# Reading a Mixed Surface: An Antibody Fv Against an Anti-Anti-Sigma Factor

A protein surface that mixes acidic side chains with small greasy patches poses an awkward problem. Charged groups must be paired rather than buried alone, while the hydrophobic spots between them reward close, dry contact. The target here, an anti-anti-sigma factor from Lentisphaerota (the sequence may be one domain of it), presents such a face, built from strands, helices and a connecting loop. The binder is an antibody Fv. Its structures and the binding effects reported below are plausible, but all are computed predictions, and none has been measured.

Target sequence: MLLNISITSTGNEIRVKVAEQINFSNAAAFDQELLSVYGDTSKNIILDFTELDYISSAGLRSLIMCSKELAVNNKKLRCVLKKSSKIKNIFYLAGLYSVLNIEEI

Starting binder, heavy then light chain: VH: EVQLVESGGDLVKPGGSLKLSCAASRFKVSGRVMSWVRQTPDKRLEWVATIYFDPSDKYYPDSVKGRFTISRDNAKNTLYLQMSSLRSEDTAMYYCARRVAKAFAYWGQGTSVTVSS VL: DVVMTQTPLSLPVSLGDQASISCRSSQSLVASNGHTWLHWYLQKPGQSPKVLMYKATNRASGVSDRFSGSGSGTDFTLKISRVEAEDLGVYFCSQSLGNSITFGAGTKLELK

Co-folded model of the target and the binder:
Amino acid sequence: MLLNISITSTGNEIRVKVAEQINFSNAAAFDQELLSVYGDTSKNIILDFTELDYISSAGLRSLIMCSKELAVNNKKLRCVLKKSSKIKNIFYLAGLYSVLNIEEI
Amino acid sequence: EVQLVESGGDLVKPGGSLKLSCAASRFKVSGRVMSWVRQTPDKRLEWVATIYFDPSDKYYPDSVKGRFTISRDNAKNTLYLQMSSLRSEDTAMYYCARRVAKAFAYWGQGTSVTVSS
Amino acid sequence: DVVMTQTPLSLPVSLGDQASISCRSSQSLVASNGHTWLHWYLQKPGQSPKVLMYKATNRASGVSDRFSGSGSGTDFTLKISRVEAEDLGVYFCSQSLGNSITFGAGTKLELK
Repeated sequence: MLLNISITSTGNEIRVKVAEQINFSNAAAFDQELLSVYGDTSKNIILDFTELDYISSAGLRSLIMCSKELAVNNKKLRCVLKKSSKIKNIFYLAGLYSVLNIEEI
Repeated sequence: EVQLVESGGDLVKPGGSLKLSCAASRFKVSGRVMSWVRQTPDKRLEWVATIYFDPSDKYYPDSVKGRFTISRDNAKNTLYLQMSSLRSEDTAMYYCARRVAKAFAYWGQGTSVTVSS
Repeated sequence: DVVMTQTPLSLPVSLGDQASISCRSSQSLVASNGHTWLHWYLQKPGQSPKVLMYKATNRASGVSDRFSGSGSGTDFTLKISRVEAEDLGVYFCSQSLGNSITFGAGTKLELK
């Protein structure tokens, strides 16, 4: 299952939108996509997970690595979820609410 | 699984023009940092162009600035290098590369450009 | 303009040897955010270059733990703990501190 990801740049922001799933078959691709953004820019990064239905443990590790990199400069990774999102429990159990800047809409 | 395939290399005369292509598969070039890197006959590597997340954000070394233009066509998922005012020192194998963490993480197989009378 | 100097230019080895390759930059590669923007590439015979190490000490995906990178500032070392046949080729260091990228001249790791 190919990763459903788009990256757009507007002003001082880069928006990374992922739809469908980050699962076993595409988690490595997600890791490379995310690293290509946070490794190469000083712009603000927004993860748009409003259409994401599932994220694997490998996908969560990629988010944690990105969060650690941003924390070097006292920043939190911004992430947008729906209030009804299925992945909220996954994020809560993984402790991501304490390390990400999560906005629920 | 990321794959980059360059094409369009040729023998051209000094002062000529050439447009190189790099077809990408298993990722979209839109919004990605992409580069061209060349390897000269003495096997040295030289970076020649980068296009950033914003396609208007482009950089070149002084050796090619004003003569080379990097661009991408998102519909065709293809990166380009438009070369003009070619010189003998532009003779090289030209590689398309995708940057990750500011390193050239993925390279194509290259396309050969020879500039000779 | 950041000049990258590699030593040695040729490194003859026997299989199983430890190998060490040096790279020096004309200015510090430590950015204001604390990252060290030095990378290593390996070009095997007849192939395009491939990333080996990034940010001085991080192995790229799929790279054996026989490879290690060290150094900070202007002096960097790539070590191979036990050379294997698939390690032969030309090693390049590069810097990406700003928007301009430069490479060392390469170190050829070859038998004998």

Binder residues carry the prefix H: or L: and are numbered sequentially along each chain; residues without a prefix belong to the target. In the starting model, H:R32 and H:R98 form salt bridges with E33, and H:R98 also hydrogen-bonds to S36. H:R99 pairs with D40, H:F53 lies over I14, V37, D40 and T41, and H:V100 and H:A101 cover L35. On the light chain, L:H35 and L:K55 both engage E69.

## CDR-H2 over the strand and the D40 loop

The first design carries the substitution H:F53W. The phenylalanine sits in CDR-H2, its ring against I14 and V37 and reaching the loop at D40 and T41. From what the model says, H:F53W likely diminishes binding, and the starting design remains the current lead. The tryptophan is not placed reliably, so the contacts do not explain the loss; its greater bulk may simply fit poorly here.

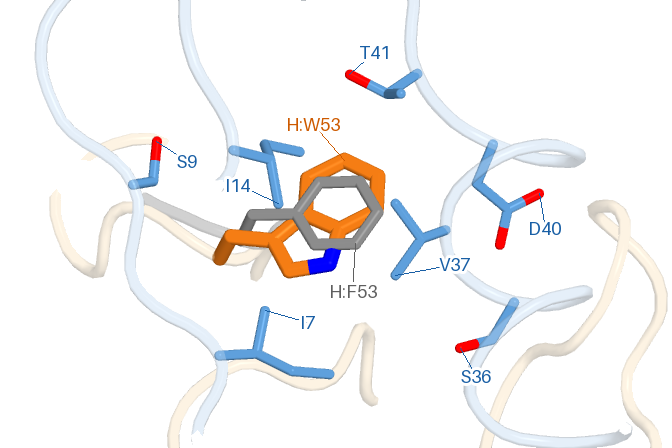
Close-up of H:F53W with the old side chain gray, the new one orange and target residues including I14, V37, D40 and T41 blue. In every panel, a dashed line is a polar contact in that particular model; the description keeps to bonds found in a majority of the models.

The next substitution is H:Y52R, beside that phenylalanine. The tyrosine makes only slight contact with D40. Adding H:Y52R to the binder should make binding much tighter, by prediction, and it becomes the current lead. The arginine side chain forms a salt bridge with D40 and a hydrogen bond to its backbone. The likely reason is charge: a positive group now faces an acidic one that the neutral tyrosine could not pair with.

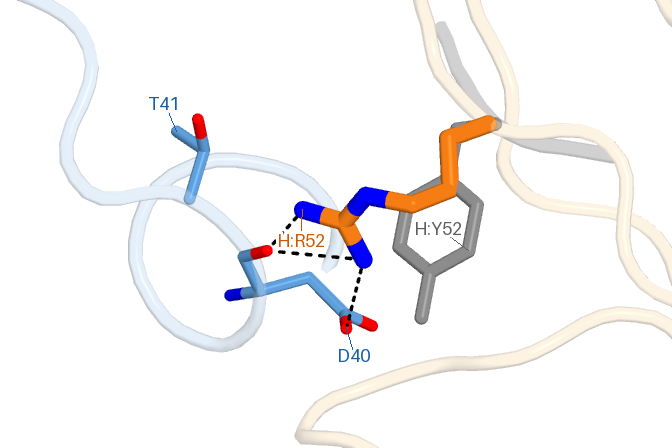
Close-up of H:Y52R near target residues D40 and T41.

With H:R52 in place, H:F53I exchanges the neighbouring aromatic ring for a branched aliphatic chain. Predicted record for H:F53I, standing against the current lead: it underperforms by a wide margin and is not carried forward. The isoleucine keeps I14 and V37 and gains I7, but gives up D40 and T41. Elsewhere, H:R98 loses its hydrogen bond to S36 and H:V100 leaves L35 and S36 for Q32. The smaller, non-aromatic side chain probably spans less of the patch.

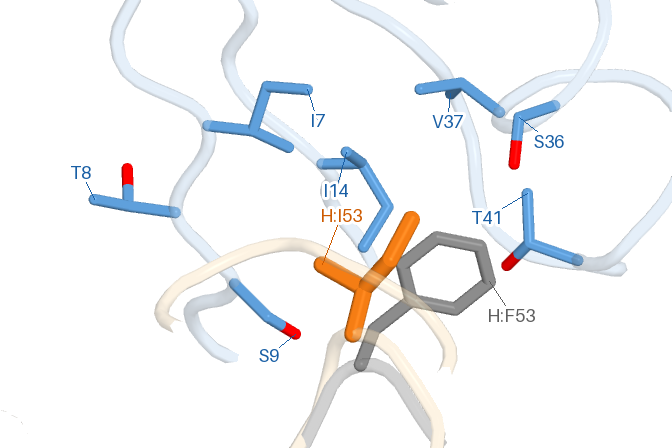
Close-up of H:F53I with target residues including I7, I14, V37 and T41.

## The CDR loops around E33, D40 and L35

A combined design brings H:F27R, H:R99T and L:Y54G. H:F27 touches E33 only lightly, H:R99 holds a salt bridge with D40, and L:Y54 brushes L35. The triple variant's predicted binding underperforms the current lead, which stays unchanged. H:R27 makes only light contact with L2, A29 and E33, H:T99 keeps a faint touch on D40, and L:G54 has no lasting contact. Lost charge pairing at D40 and lost aromatic surface near L35 are both possible causes, but the set does not separate them.

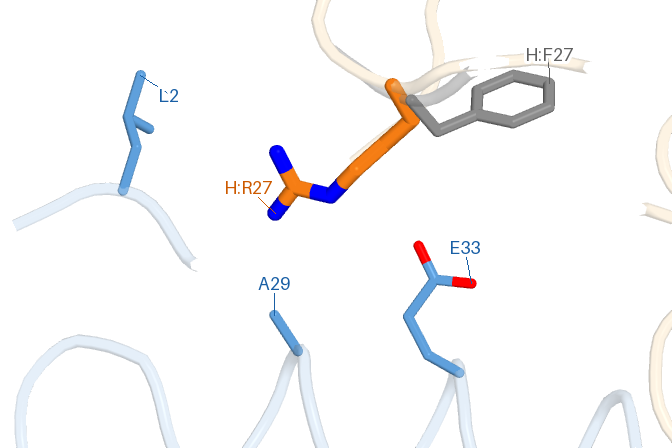
Close-up of H:F27R with target residues L2, A29 and E33.

Another set joins H:V100G, L:N33H and L:H35W. H:V100, in CDR-H3, packs against L35 and S36; L:N33 lies near V72 and N73; L:H35 hydrogen-bonds to E69. Binding to the target is what is examined for this variant, and the predicted result is a large loss relative to the current lead, which is kept. None of the new side chains has a dependable position. Glycine offers no side chain to cover L35, which may contribute, though the shares of the three changes remain unknown.

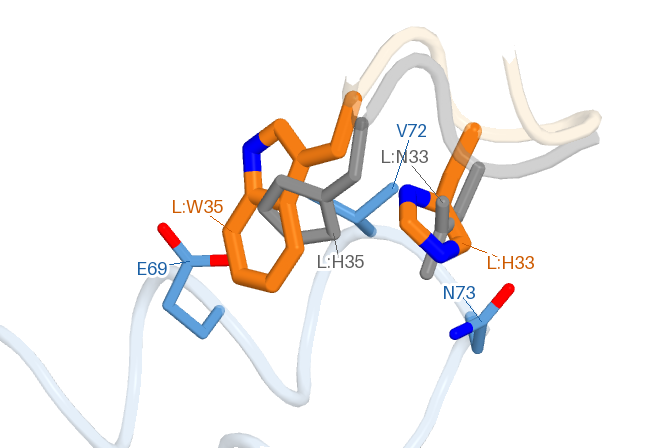
Close-up of L:N33H and L:H35W, laid onto the earlier design's pose, with target residues E69, V72 and N73.

The following set is H:R52Y, H:A101P and L:N33Y. The first restores the original tyrosine in place of the arginine paired with D40; H:A101 rests on L35, and L:N33 grazes V72 and N73. In our computational screen, this combination was predicted to weaken binding greatly, so H:R52 stays in the lead. The model gives no trustworthy placement for the replacements. Losing the charge opposite D40 fits the earlier gain from H:Y52R, but what the proline and the light-chain tyrosine add is unresolved.

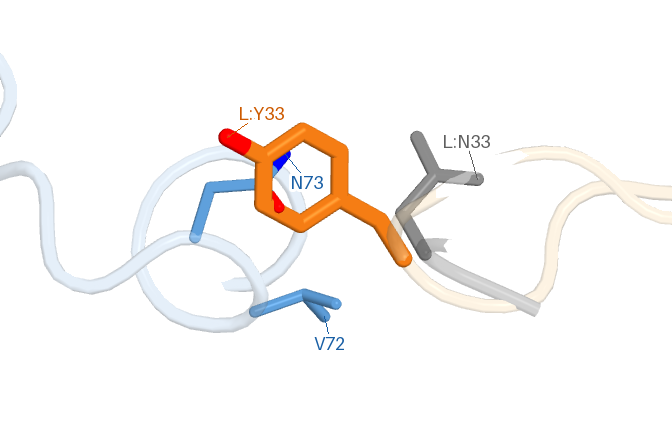
Close-up of L:N33Y, laid onto the earlier design's pose, with target residues V72 and N73.

## Arginines facing the acidic residues

H:R98T changes a CDR-H3 arginine that forms a salt bridge with E33 and a hydrogen bond to S36. From what the model says, H:R98T likely diminishes binding severely, and the arginine is retained. The threonine's own position is uncertain. It is shorter and uncharged, so it cannot replace the salt bridge, which probably leaves E33 less well satisfied.

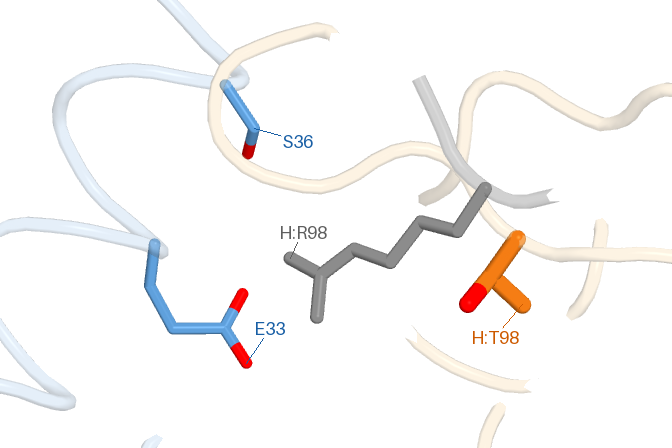
Close-up of H:R98T with target residues E33 and S36.

H:R32Y turns to CDR-H1, where the arginine packs against I7 and also forms a salt bridge with E33. Adding H:R32Y to the binder should make binding much weaker, according to the prediction, and the lead does not change. No reliable contacts are seen for the tyrosine. It could offer greasy surface to I7 but carries no positive charge for E33, a plausible source of the loss.

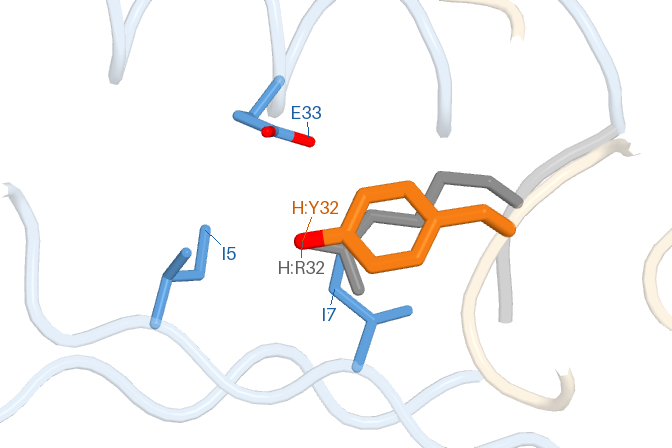
Close-up of H:R32Y with target residues I5, I7 and E33.

H:R99T, previously seen only in a set, now stands alone. The arginine forms a salt bridge with D40. Predicted record for H:R99T, standing against the current lead: it roughly matches it, and the arginine is kept. The threonine makes slight contact with S36 and D40, while H:A101 now packs against G39. H:R52 also pairs with D40, which may make the second arginine partly redundant. The loss of the earlier set is therefore hard to assign to H:R99T alone.

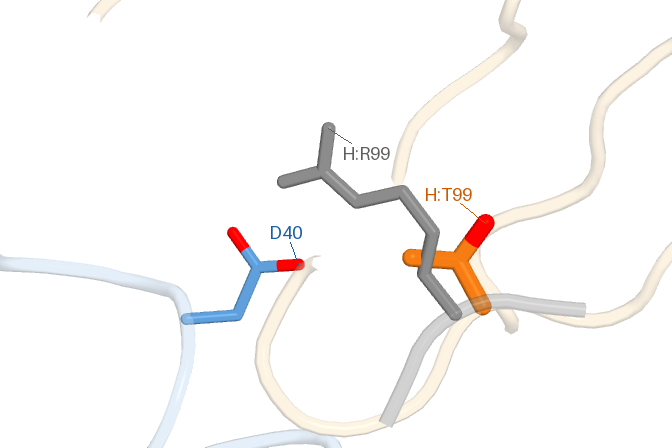
Close-up of H:R99T with target residue D40.

## Position H:53 and its neighbours

H:F53M puts a flexible, unbranched side chain where the phenylalanine covers I14, V37, D40 and T41. The H:F53M variant's predicted binding falls far short of the current lead, and phenylalanine remains. Methionine still reaches I14, D40 and T41 but not V37. H:R98 again loses its hydrogen bond to S36, and H:V100 its packing on L35, while H:K102 gains contact with G39. A floppy chain probably fills this patch less steadily than a rigid ring.

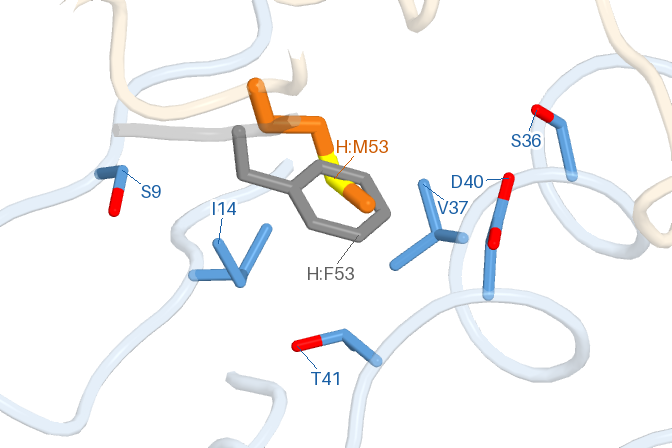
Close-up of H:F53M with target residues including I14, V37, D40 and T41.

A further set combines H:S30Q, H:F53L and H:Y106G. H:S30 lightly touches I7, H:F53 holds its usual patch, and H:Y106 makes slight contact with Q32. Binding to the target is what is examined for this variant, and the predicted result is a large loss relative to the current lead, which stands. The new residues cannot be placed with assurance. Leucine, like isoleucine and methionine, lacks the aromatic ring, but the other two changes may share the blame.

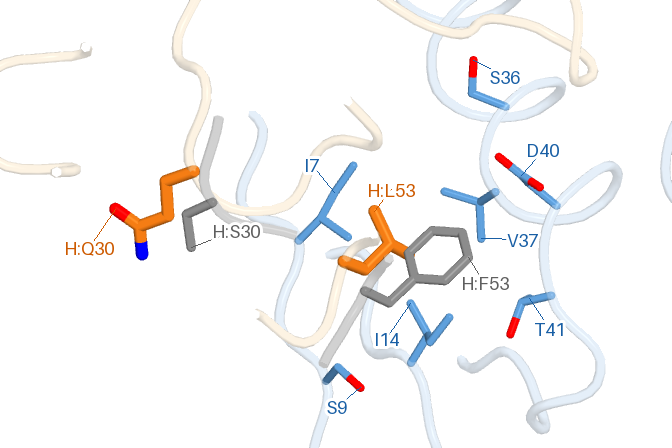
Close-up of H:S30Q and H:F53L with target residues including I7, I14, V37 and D40.

## CDR-H3 and the light-chain edge

H:R98I replaces the arginine that engages E33 and S36 with a greasy side chain. In our computational screen, H:R98I was predicted to weaken binding strongly, and it is not adopted. The isoleucine has no well-defined pose. As with threonine here, the positive charge is gone, and a hydrophobic group can neither pair with E33 nor hydrogen-bond to S36.

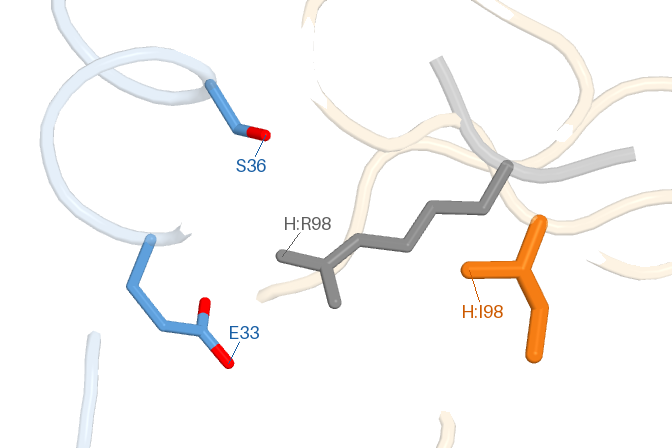
Close-up of H:R98I with target residues E33 and S36.

L:H35N alters a CDR-L1 histidine that hydrogen-bonds to E69. From what the model says, L:H35N likely enhances binding, and it joins H:Y52R in the new lead. The asparagine also hydrogen-bonds to E69, so the listed contacts do not account for the gain. All that can be said is that a smaller polar side chain preserves the interaction.

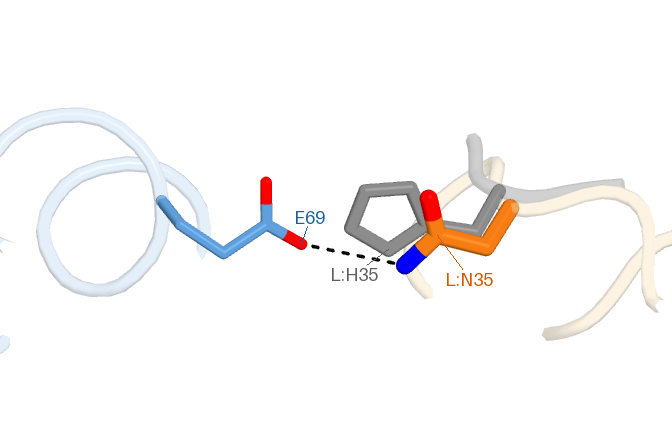
Close-up of L:H35N with target residue E69.

The next set is H:V100I, H:A105F and L:I101V. H:V100 packs against L35 and S36; H:A105 and L:I101 have no lasting contact with the target. Adding these substitutions to the binder should make binding tighter, the model predicts, and all three are carried forward. H:I100 keeps the old contacts and adds Q32, which H:F105 also grazes. H:F53 gains S36 and H:Y106 packs on Q32. Extra hydrophobic surface in CDR-H3 is a likely contributor, though the set gives no way to divide the credit.

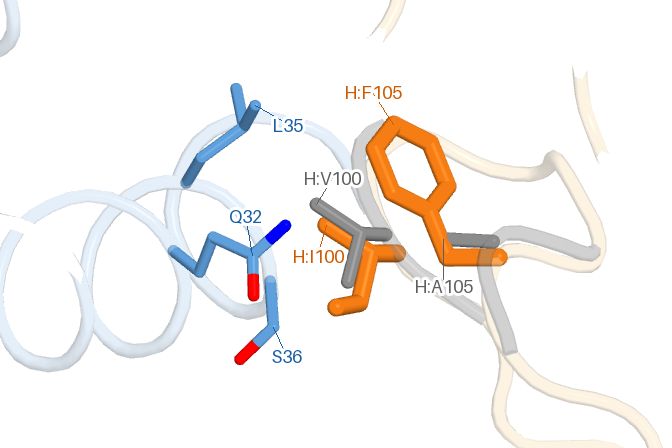
Close-up of H:V100I and H:A105F with target residues Q32, L35 and S36.

L:K55Y, in CDR-L2, replaces a lysine that now only lightly touches E69. Predicted record for L:K55Y, standing against the current lead: it is about level, and the lysine stays. The tyrosine side chain hydrogen-bonds to the backbone of G39, and H:K102 gains a salt bridge with D40. These new contacts may merely offset what is lost near E69.

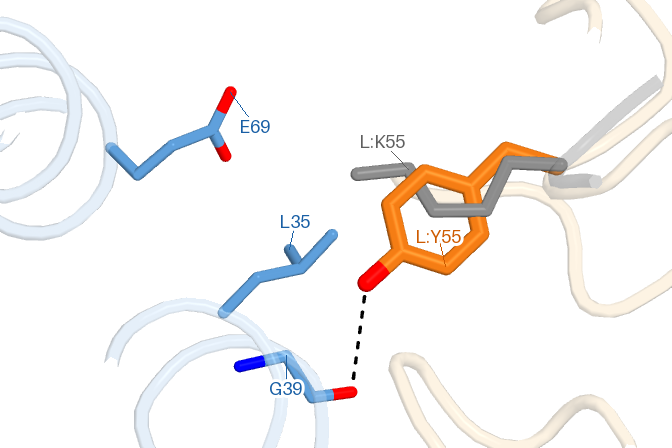
Close-up of L:K55Y with target residues L35, G39 and E69.

## The assembled interface

The overall best design carries H:Y52R, L:H35N, H:V100I, H:A105F and L:I101V, and is predicted to bind far better than the starting antibody.

Final binder, heavy then light chain: VH: EVQLVESGGDLVKPGGSLKLSCAASRFKVSGRVMSWVRQTPDKRLEWVATIRFDPSDKYYPDSVKGRFTISRDNAKNTLYLQMSSLRSEDTAMYYCARRIAKAFFYWGQGTSVTVSS VL: DVVMTQTPLSLPVSLGDQASISCRSSQSLVASNGNTWLHWYLQKPGQSPKVLMYKATNRASGVSDRFSGSGSGTDFTLKISRVEAEDLGVYFCSQSLGNSVTFGAGTKLELK

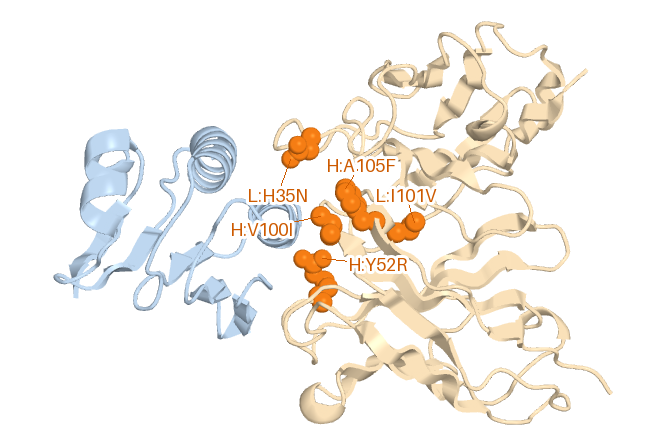
The whole final complex, target pale blue and binder pale orange, with the side chains that differ from the start as orange spheres.

## What this target wants from a binder

The predictions favor positive charge facing the acidic residues. Arginine at H:32 and H:98 serves E33, and the uncharged replacements tried there are all predicted to cost a great deal. Arginine at H:52 serves D40 and brings a large predicted gain; with it present, H:99 tolerates threonine.

Between these charges, H:53 favors phenylalanine, whose ring covers I14 and V37 and reaches D40 and T41. Tryptophan, isoleucine and methionine each fare worse alone, and leucine does so within a set. At H:100, a branched aliphatic side chain suits L35 and S36: isoleucine appears in a favorable set and glycine in a poor one, so that lesson is provisional.

On the light chain, L:35 favors a small polar residue that hydrogen-bonds to E69, with asparagine preferred to histidine; tryptophan appears only in a losing set. L:55 accepts lysine or tyrosine about equally. The predictions advise most clearly against removing the arginines that face E33 or trading the ring at H:53 for an aliphatic chain.